# Nanobody recognition of the mRNA export factor SUS1

The target is the transcription and mRNA export factor SUS1 from the Pichia/Candida clade. The binder is a nanobody, and both chains are numbered sequentially as shown. The structures and binding effects described here are all computational predictions, not measurements.

Target sequence: MSEIYTRIENELVSSGKYKELYNMLETELRNSGWYDNFLQTVQNTMEMTPDSELQFTKLVDSLQDKGIQTVPEEVKIKVLQKISEFLKDVIE

Starting nanobody, the first baseline: DVQLVESGGGLVQPGGSLRLSCAASGRTRSILITGWFRQAPGKEREFVVAIFGNRPLGDAVSLEGRFTISRDNAKNTVYLQINSLRPEDTAVYYCASRSFFFPLLNPGEEFFNYWGQGTLVTVSS

The two are predicted to dock like this:
């Protein structure tokens, strides 16, 4: 696993930019309809999963894959642009 | 911003029951999942159970055992009912929540980014 993601997250948290980025991403995902679709995906996954197989670890891993695959490309670009702007400020 | 406050801890006799509360404030509509962890003296913090929407998420021990998680959406509060308390249940109980999903987060403590300060449960021996 690359340490660079951990270092980026730590810098975002320590600078206060993590909260700003989180709020922007959540807003964009809600406005795009992704959040409603994600919740439906979660409900469908849980309904198809027997109680004996419903585990926190398995559910989180499954939601990660499905969530990432359905994020609109324009939201991904906006997030990456914001992260790039933050990294320029930290380096400078 | 989500703030979590646990309550309901205290001293109880073996065989008794407690209901712990986790009250959320702030951006509570963004919460995806709320869970309970506990840390006994000298031990690592361990996962107890979580709730996504109104459906509990835990291992088979949690589902067959003495812990029941539930949610009151009107009060933005998640409950942990602990029955048939034993001395080994003595621990500080923490609630934790996750409001948004980042794809590189592992299950476990790292998944949760908001934590309460904990409530002490002591079961007399």
């Amino acid at each position: 696993m690359s340490e660079i993601y951990t270092r980026i997250e730590n810098e975002l948290v320590s600078s206060g930019k993590y909260k700003e980025l989180y709020n922007m991403l959540e807003t964009e995902l809600r406005n795009s309809g992704w959040y409603d679709n994600f919740l439906q995906t979660v409900q469908n996954t849980m309904e198809m999963t027997p109680d004996s197989e419903l585990q926190f670890t398995k559910l989180v891993d499954s939601l990660q894959d499905k969530g990432i695959q359905t994020v609109p490309e324009e939201v991904k670009i906006k997030v990456l642009q914001k992260i790039s702007e933050f990294l320029k400020d930290v380096i400078e | 911003d989500v703030q979590l406050v646990e309550s309901g801890g205290g001293l109880v006799q073996p065989g008794g029951s407690l209901r712990l509360s986790c009250a959320a404030s702030g951006r509570t509509r963004s919460i995806l999942i709320t869970g309970w962890f506990r840390q006994a003296p000298g031990k690592e913090r361990e996962f107890v159970v979580a709730i996504f929407g109104n459906r509990p998420l835990g291992d088979a021990v949690s589902l067959e055992g003495r812990f029941t998680i539930s949610r009151d959406n009107a009060k933005n509060t998640v409950y942990l009912q602990i029955n048939s308390l034993r001395p080994e249940d003595t621990a500080v109980y923490y609630c934790a929540s996750r409001s948004f999903f980042f794809p590189l987060l592992n299950p476990g403590e790292e998944f949760f980014n908001y934590w309460g300060q904990g409530t002490l449960v002591t079961v007399s021996s």

## CDR3 and its neighbours in CDR1 and CDR2

Introducing F101->P/P107->Y, two changes in CDR3, is predicted to lower binding to the target. In the baseline, the binder's F101 lies against L63 of the target, and the binder's P107 rests on the target's F56, T57 and V60. The model of the mutant is too uncertain to show what replaces these contacts. Proline is smaller than phenylalanine, so lost surface at L63 may be part of the cost, but the two changes are not separated. The baseline stays as it is.

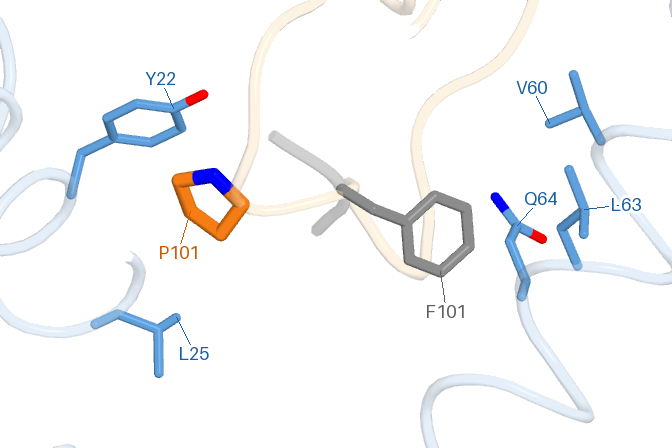
F101->P laid onto the baseline pose, with the old side chain in gray, the new one in orange and target residues Y22, L25, V60, L63 and Q64 in blue. Each close-up shows one of several predicted models, with close polar atoms joined by dashes; some don't hold up in repeat predictions, and the text doesn't count them.

In silico, F52->L/F100->L/P107->Y should lower affinity for the target. F52, in CDR2, packs against L39, V42 and M46 of the target. F100, in CDR3, covers the target's E26, L29 and W34, and its backbone hydrogen-bonds to Y22. P107 again starts on F56, T57 and V60. Leucine keeps positions 52 and 100 hydrophobic, so a loss of greasy character is not an obvious explanation. With no reliable pose for the mutant, the cause stays open, and the baseline is kept.

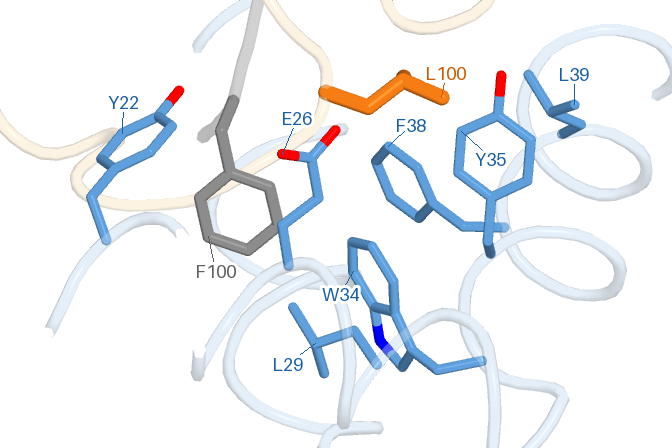
F100->L beside target residues Y22, E26, L29, W34, Y35, F38 and L39.

Predicted binding after R27->G/R55->Y is worse than that of the baseline. R27, in CDR1, comes only loosely near the target's N23 and E26. R55, in CDR2, is far more engaged: its side chain hydrogen-bonds to the backbone of M46 and T49, forms a salt bridge with D51, and packs on M46 and L54. Tyrosine carries no positive charge and cannot keep that salt bridge, which probably contributes to the loss. The mutant's own contacts cannot be read with confidence, and neither change is carried forward.

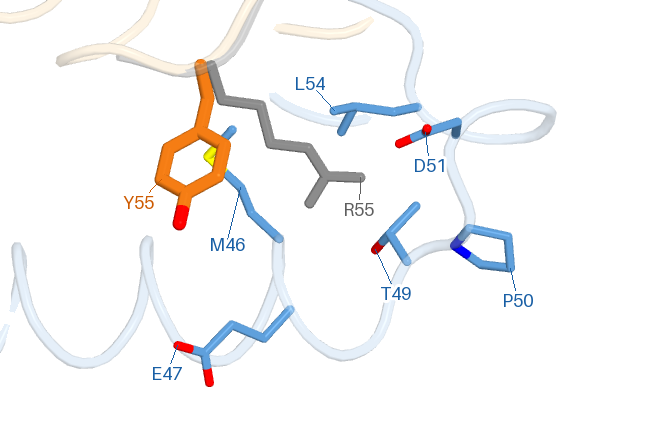
R55->Y laid onto the baseline pose, near target residues M46, E47, T49, P50, D51 and L54.

After R98->M/F100->L/P107->Y, all in CDR3, the predicted affinity for the target is higher, and this mutant becomes the baseline. R98 had no lasting contact with the target, whereas M98 packs on F56 and V60. The pose shifts: L100 now sits on Y35, F38 and L39, while the binder's F101 takes over E26, L29 and W34. Y107 makes no lasting contact. The backbone hydrogen bond from L105 to Q64 is lost, as is the packing of F111 on F56. Exchanging a charged side chain for a hydrophobic one beside F56 and V60 plausibly helps, though the three changes arrive together.

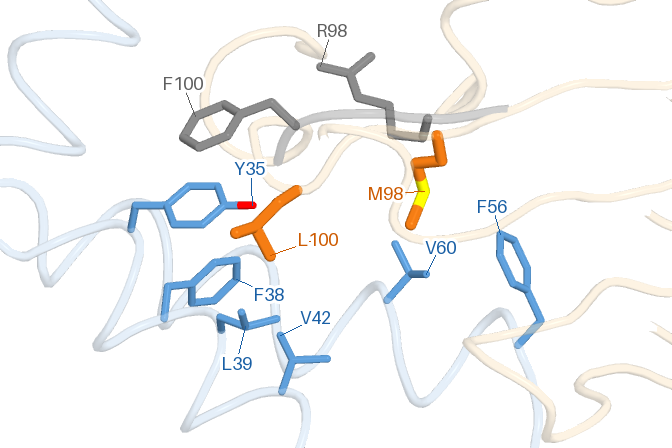
R98->M and F100->L, with the old binder laid onto the new pose, near target residues Y35, F38, L39, V42, F56 and V60.

## The F101 to P103 stretch of CDR3

Introducing S99->T/P103->N is predicted to lower binding to the target. S99 has no settled partner on the target, but P103 packs on F38, Q64 and G67. The modelled mutant gives no dependable view of either new side chain. Asparagine is polar, which may suit the surface of F38 poorly; the change at S99 could also play a part. The baseline does not move.

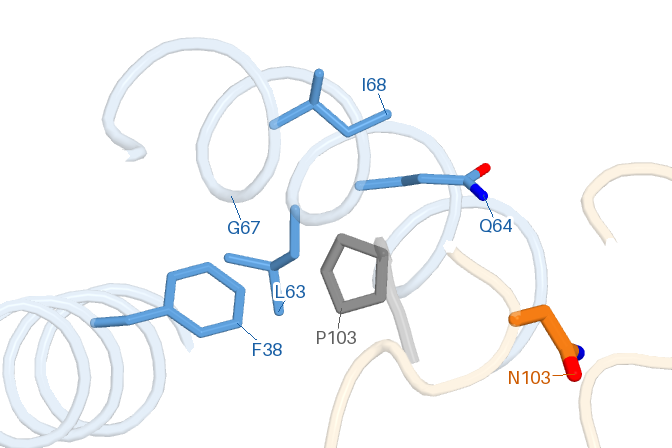
P103->N laid onto the baseline pose, near target residues F38, L63, Q64, G67 and I68.

In silico, F102->Y should lower affinity for the target. In the baseline, F102 is surrounded by the target's F38, V60, L63 and Q64. This mutant carries a single change, and that change keeps the aromatic ring and adds a hydroxyl. The extra polarity among mostly hydrophobic neighbours is the likely reason, although the mutant's pose is too unsure to confirm it. Phenylalanine stays at 102.

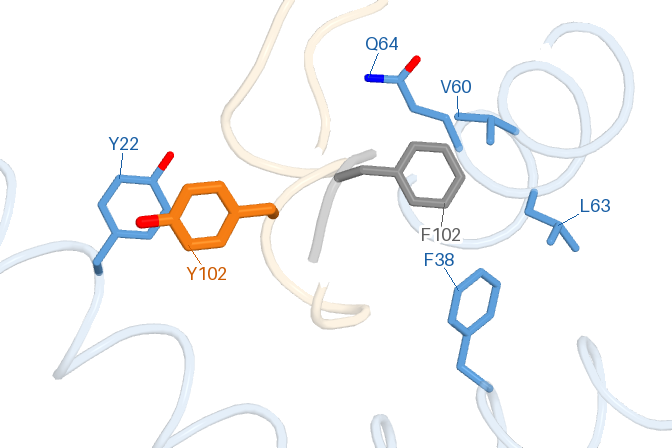
F102->Y near target residues Y22, F38, V60, L63 and Q64.

Predicted binding after G58->N/F101->P is about on par with that of the baseline, which is kept. In CDR2, G58 only grazes L54 and F56, while N58 forms a backbone-to-backbone hydrogen bond with L54. In CDR3, F101 had packed on E26, L29, W34 and Y35; P101 holds E26, adds Y22, and hydrogen-bonds to Y22 through its backbone. Elsewhere F52 gains L59, but L100 loses L39, F102 loses V60, P103 loses F38, and the binder's R27 comes close to the like-charged R30 of the target. The new hydrogen bonds may offset the lost hydrophobic contact.

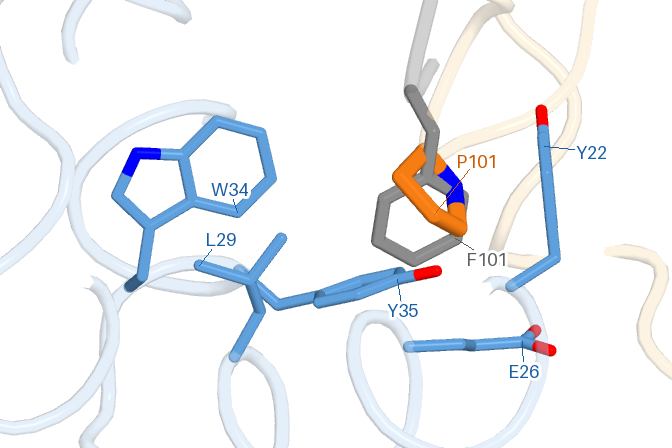
F101->P near target residues Y22, E26, L29, W34 and Y35.

After G58->N/F101->P/P103->N, the predicted affinity for the target is about the same, and the baseline again stands. The binder settles into a shifted pose. The side chain of N58 hydrogen-bonds to the backbone of D51, and its backbone pairs with that of L54. P101 now packs on W34, F38 and L63, with a backbone hydrogen bond to Q64. N103 leaves F38, Q64 and G67 for slight contact with E9 and Y18. The binder's D1 and R27 gain hydrogen bonds to N23 and T27, and its S30 reaches Y35, while M98 loses V60 and L100 loses F38 and L39. Polar gains may roughly balance hydrophobic losses here.

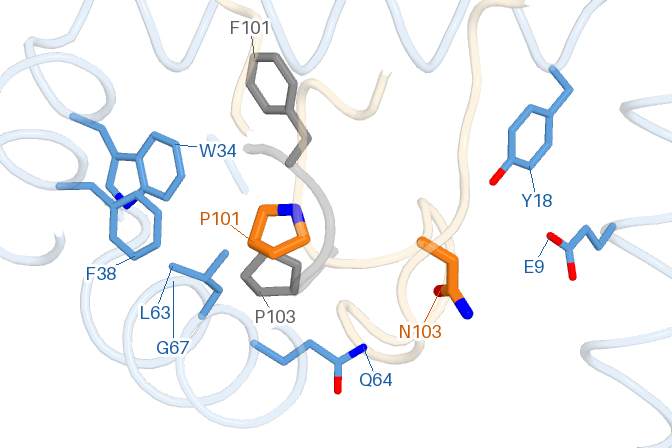
F101->P and P103->N near target residues E9, Y18, W34, F38, L63, Q64 and G67.

Introducing F101->L/F102->Y is predicted to lower binding to the target. F101 starts on E26, L29, W34 and Y35, and F102 on F38, V60, L63 and Q64. No trustworthy pose emerges for the mutant. F102->Y is already predicted to be unfavorable by itself, so its added polarity may account for the result; what leucine does at 101 cannot be told from this pair. Both phenylalanines remain in the baseline.

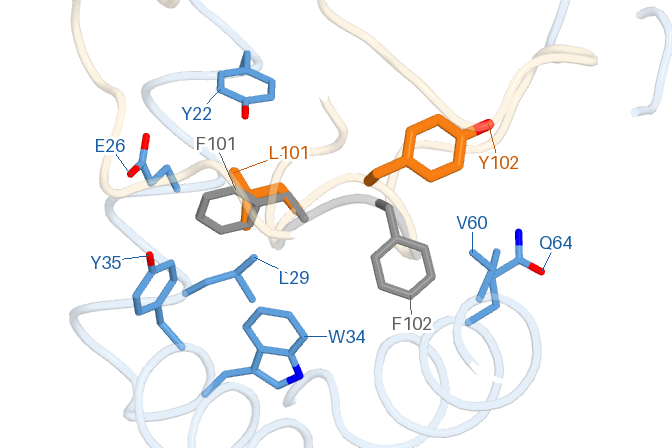
F101->L and F102->Y near target residues Y22, E26, L29, W34, Y35, V60 and Q64.

## The CDR2 contact with M46 and the core of CDR3

In silico, F52->L should raise affinity for the target, and the mutant becomes the new baseline. The change sits alone in CDR2. Phenylalanine and leucine both pack on V42 and M46 of the target, and no other contact is seen to change. The contacts therefore do not explain the gain. They show only that the smaller side chain still covers the same two residues.

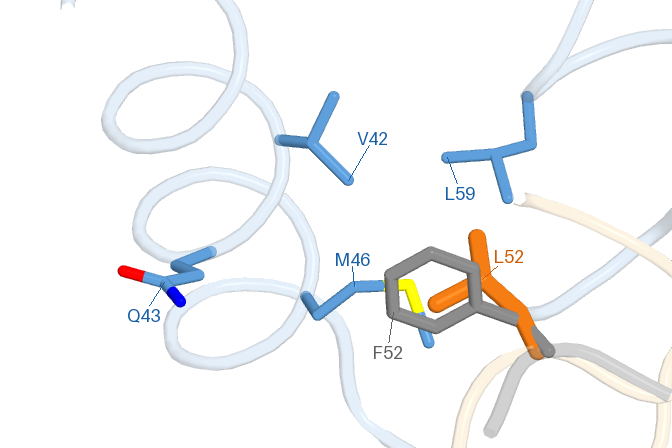
F52->L near target residues V42, Q43, M46 and L59.

Predicted binding after L52->F/F102->D is far worse than that of the baseline. The first change restores the earlier phenylalanine opposite V42 and M46. The second puts a negative charge where F102 had packed on F38, V60, L63 and Q64. A charged side chain suits those hydrophobic neighbours badly, which is the likelier source of so large a loss, but the pair is not separated and the new pose is unclear. L52 and F102 stay.

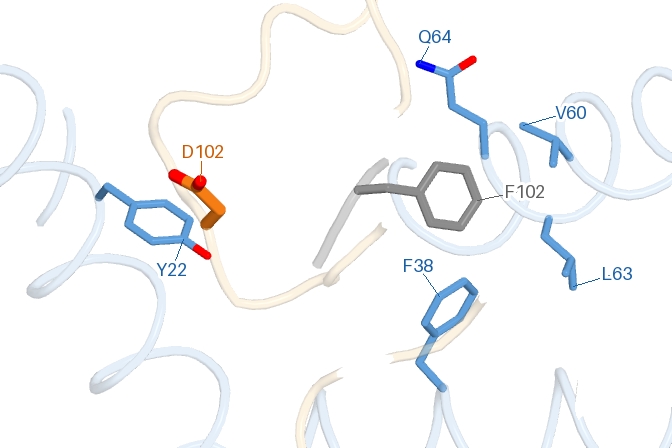
F102->D laid onto the baseline pose, near target residues Y22, F38, V60, L63 and Q64.

After I33->S/L100->Q, the predicted affinity for the target is much lower, and the baseline holds. I33, in CDR1, packs on the target's F56; S33 hardly reaches it. L100, in CDR3, covers Y35, F38 and L39; Q100 keeps only Y35, adding a hydrogen bond to it. New packing of the binder's L57 on M46 and P103 on W34 does not make up the difference. Both changes replace hydrophobic side chains with polar ones, a plausible reason for the loss, although their shares are unknown.

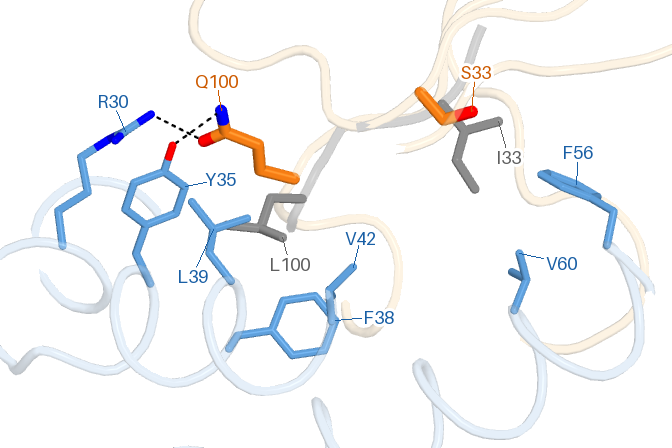
I33->S and L100->Q near target residues R30, Y35, F38, L39, V42, F56 and V60.

Introducing P103->N on its own is predicted to lower binding to the target by a wide margin. P103 packs on F38, Q64 and G67, and the model does not settle where N103 goes. Here the loss belongs to this one change, and the polarity of asparagine near F38 is a reasonable explanation. The same substitution was tolerated alongside G58->N/F101->P, where the whole pose had shifted, so its cost seems to depend on context. P103 is retained.

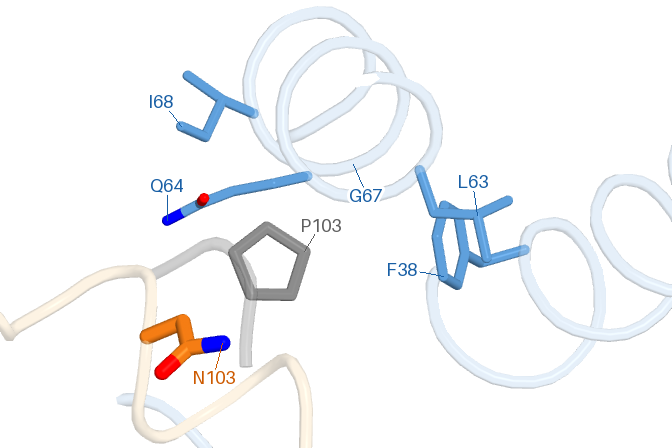
P103->N near target residues F38, L63, Q64, G67 and I68.

## The end of CDR3 and the edge of CDR2

In silico, L100->Y/F111->Y/F112->E should greatly lower affinity for the target. L100 starts on Y35, F38 and L39, F111 on V60 and Q64, and F112 on F56. None of the three replacements can be placed reliably. Glutamate would bring a negative charge to the aromatic F56, which probably hurts, but nothing here separates it from the two tyrosines. The baseline is unchanged.

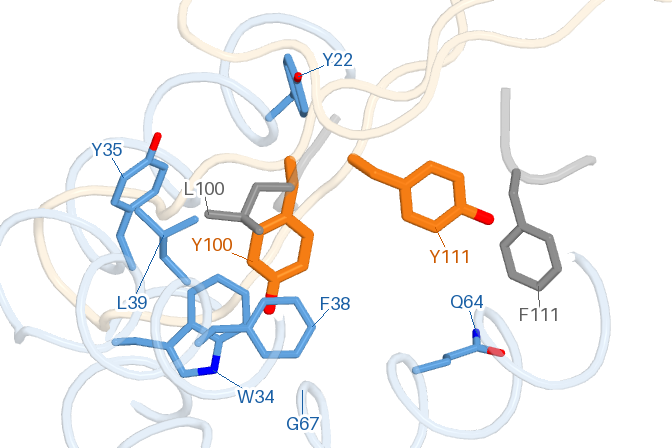
L100->Y and F111->Y laid onto the baseline pose, near target residues Y22, W34, Y35, F38, L39, Q64 and G67.

Predicted binding after G58->N/F111->Y is better than that of the baseline, and both changes are carried forward. G58 had only brushed L54, Q55 and F56; N58 makes a backbone-to-backbone hydrogen bond with F56. Y111 keeps the packing of F111 on V60 and Q64 and adds hydrogen bonds to D61 and Q64. The neighbouring D59 of the binder also gains a hydrogen bond to T57. A hydroxyl beside polar D61 and Q64 has partners, which likely helps, though the share of each change is not known.

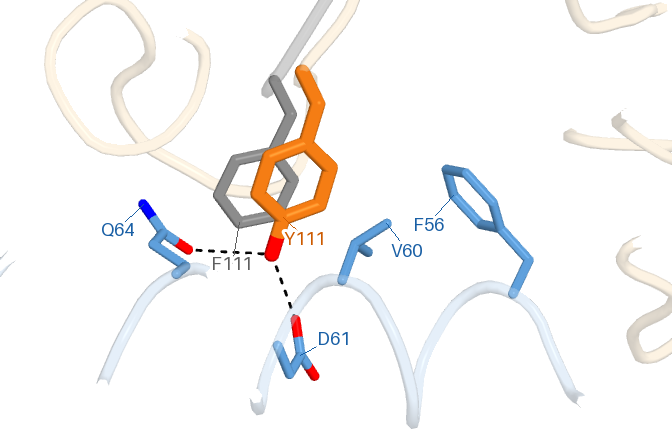
F111->Y near target residues F56, V60, D61 and Q64.

After F101->P/G108->S, the predicted affinity for the target is much lower, so neither change is kept. F101 had spread over E26, L29, R30, W34 and Y35; P101 contacts W34, F38 and L63 in a shifted pose. Position 108 has no lasting contact before or after. L100 loses L39, and F102 loses V60 and L63. The binder's L52 gains V42, Y114 gains Y22, and the backbone of L100 hydrogen-bonds to Y22. The smaller proline and the weakened packing around it may explain the drop, but G108->S is not excluded.

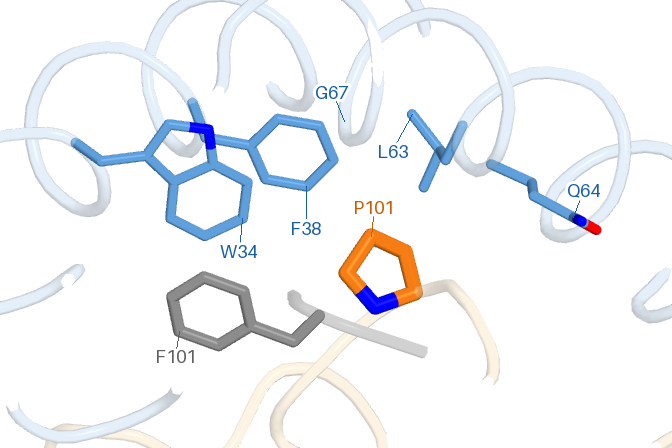
F101->P, with the old binder laid onto the new pose, near target residues W34, F38, L63, Q64 and G67.

Introducing L105->F/Y111->W, both in CDR3, is predicted to raise binding to the target, and the mutant becomes the baseline. L105 packs on Y22; F105 keeps it and adds L25. W111 packs on F56, V60, D61 and Q64, keeping the hydrogen bond to Q64 but giving up the one to D61. The binder's L104 loses I68. Both new side chains are larger aromatics, and their wider hydrophobic contact is a plausible reason for the gain, which cannot be divided between them.

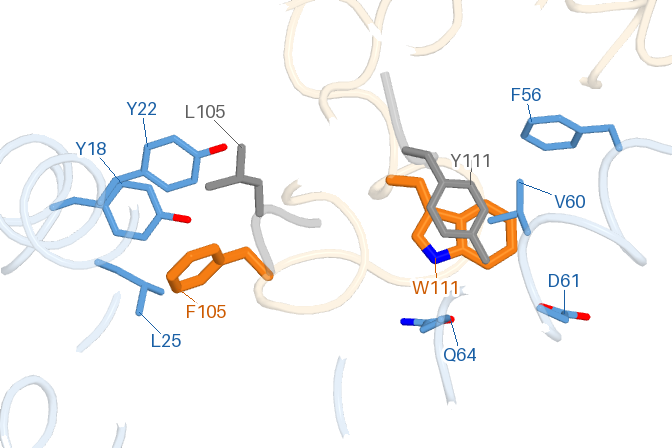
L105->F and Y111->W near target residues Y18, Y22, L25, F56, V60, D61 and Q64.

## The small and hydrophobic side chains of CDR2

In silico, A50->G/L52->A/S99->M should greatly lower affinity for the target. In CDR2, A50 packs on F56, a contact G50 does not keep, while A52 still meets M46 with a smaller side chain than leucine. In CDR3, S99 skims Y22 and M99 finds no lasting partner. The binder's L32 gains V42, but W111 loses its hydrogen bond to Q64. Trimming hydrophobic surface at 50 and 52 is a likely contributor, with the three changes left unseparated. The baseline is kept.

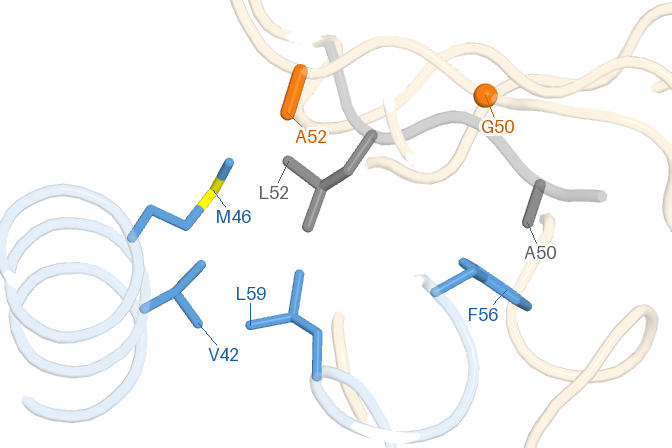
A50->G and L52->A near target residues V42, M46, F56 and L59.

## The assembled interface

The overall best design is the baseline set by L105->F/Y111->W. Relative to the start it carries F52->L, G58->N, R98->M, F100->L, L105->F, P107->Y and F111->W. It is predicted to bind far better than the starting nanobody, with moderate confidence in the modelled interface.

Final nanobody: DVQLVESGGGLVQPGGSLRLSCAASGRTRSILITGWFRQAPGKEREFVVAILGNRPLNDAVSLEGRFTISRDNAKNTVYLQINSLRPEDTAVYYCASMSLFFPLFNYGEEWFNYWGQGTLVTVSS

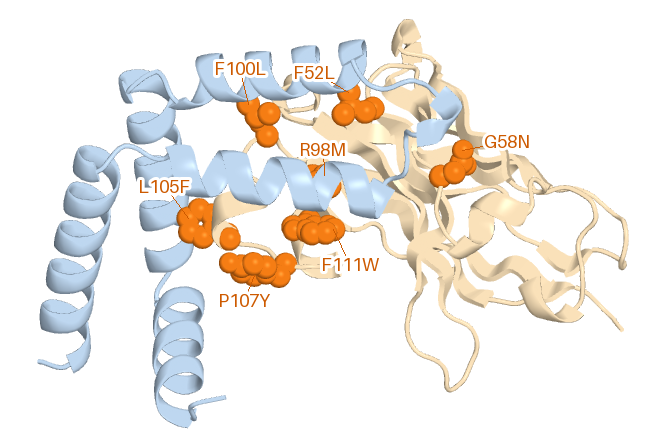
The whole final complex, with the target in pale blue, the binder in pale orange and the side chains that differ from the start as orange spheres.

## What SUS1 asks of a binder

The predictions favor a mostly hydrophobic surface built around CDR3. At 102, phenylalanine among F38, V60, L63 and Q64 is the clearest requirement: tyrosine alone is unfavorable, and aspartate appears in a mutant with a large loss. Proline is favored at 103, though asparagine was tolerated once in a shifted pose. At 101, phenylalanine is the safer choice; proline was neutral in two combinations and unfavorable in two others.

Leucine at 100, against Y35, F38 and L39, and methionine at 98, against F56 and V60, belong to the best design, but neither was tested alone. Mutants with glutamine or tyrosine at 100 fared much worse, always alongside other changes. In CDR2, leucine at 52 is favored over phenylalanine for reasons the contacts do not show, and alanine there came with a large loss.

Polar groups seem to pay where the target offers them partners. R55 meets D51 and the backbone of M46 and T49, and the one mutant lacking it, which also lost R27, is predicted to be weaker. Position 111 favors a large aromatic that can hydrogen-bond to Q64, first tyrosine and then tryptophan, each gained with a companion change.

What the predictions advise against is polarity or charge facing F38, V60 and L63, and probably facing F56, where serine at 33 and glutamate at 112 both came with large losses. Loss of hydrophobic contact at 50 and 52 also looks costly, though that evidence comes from combined changes.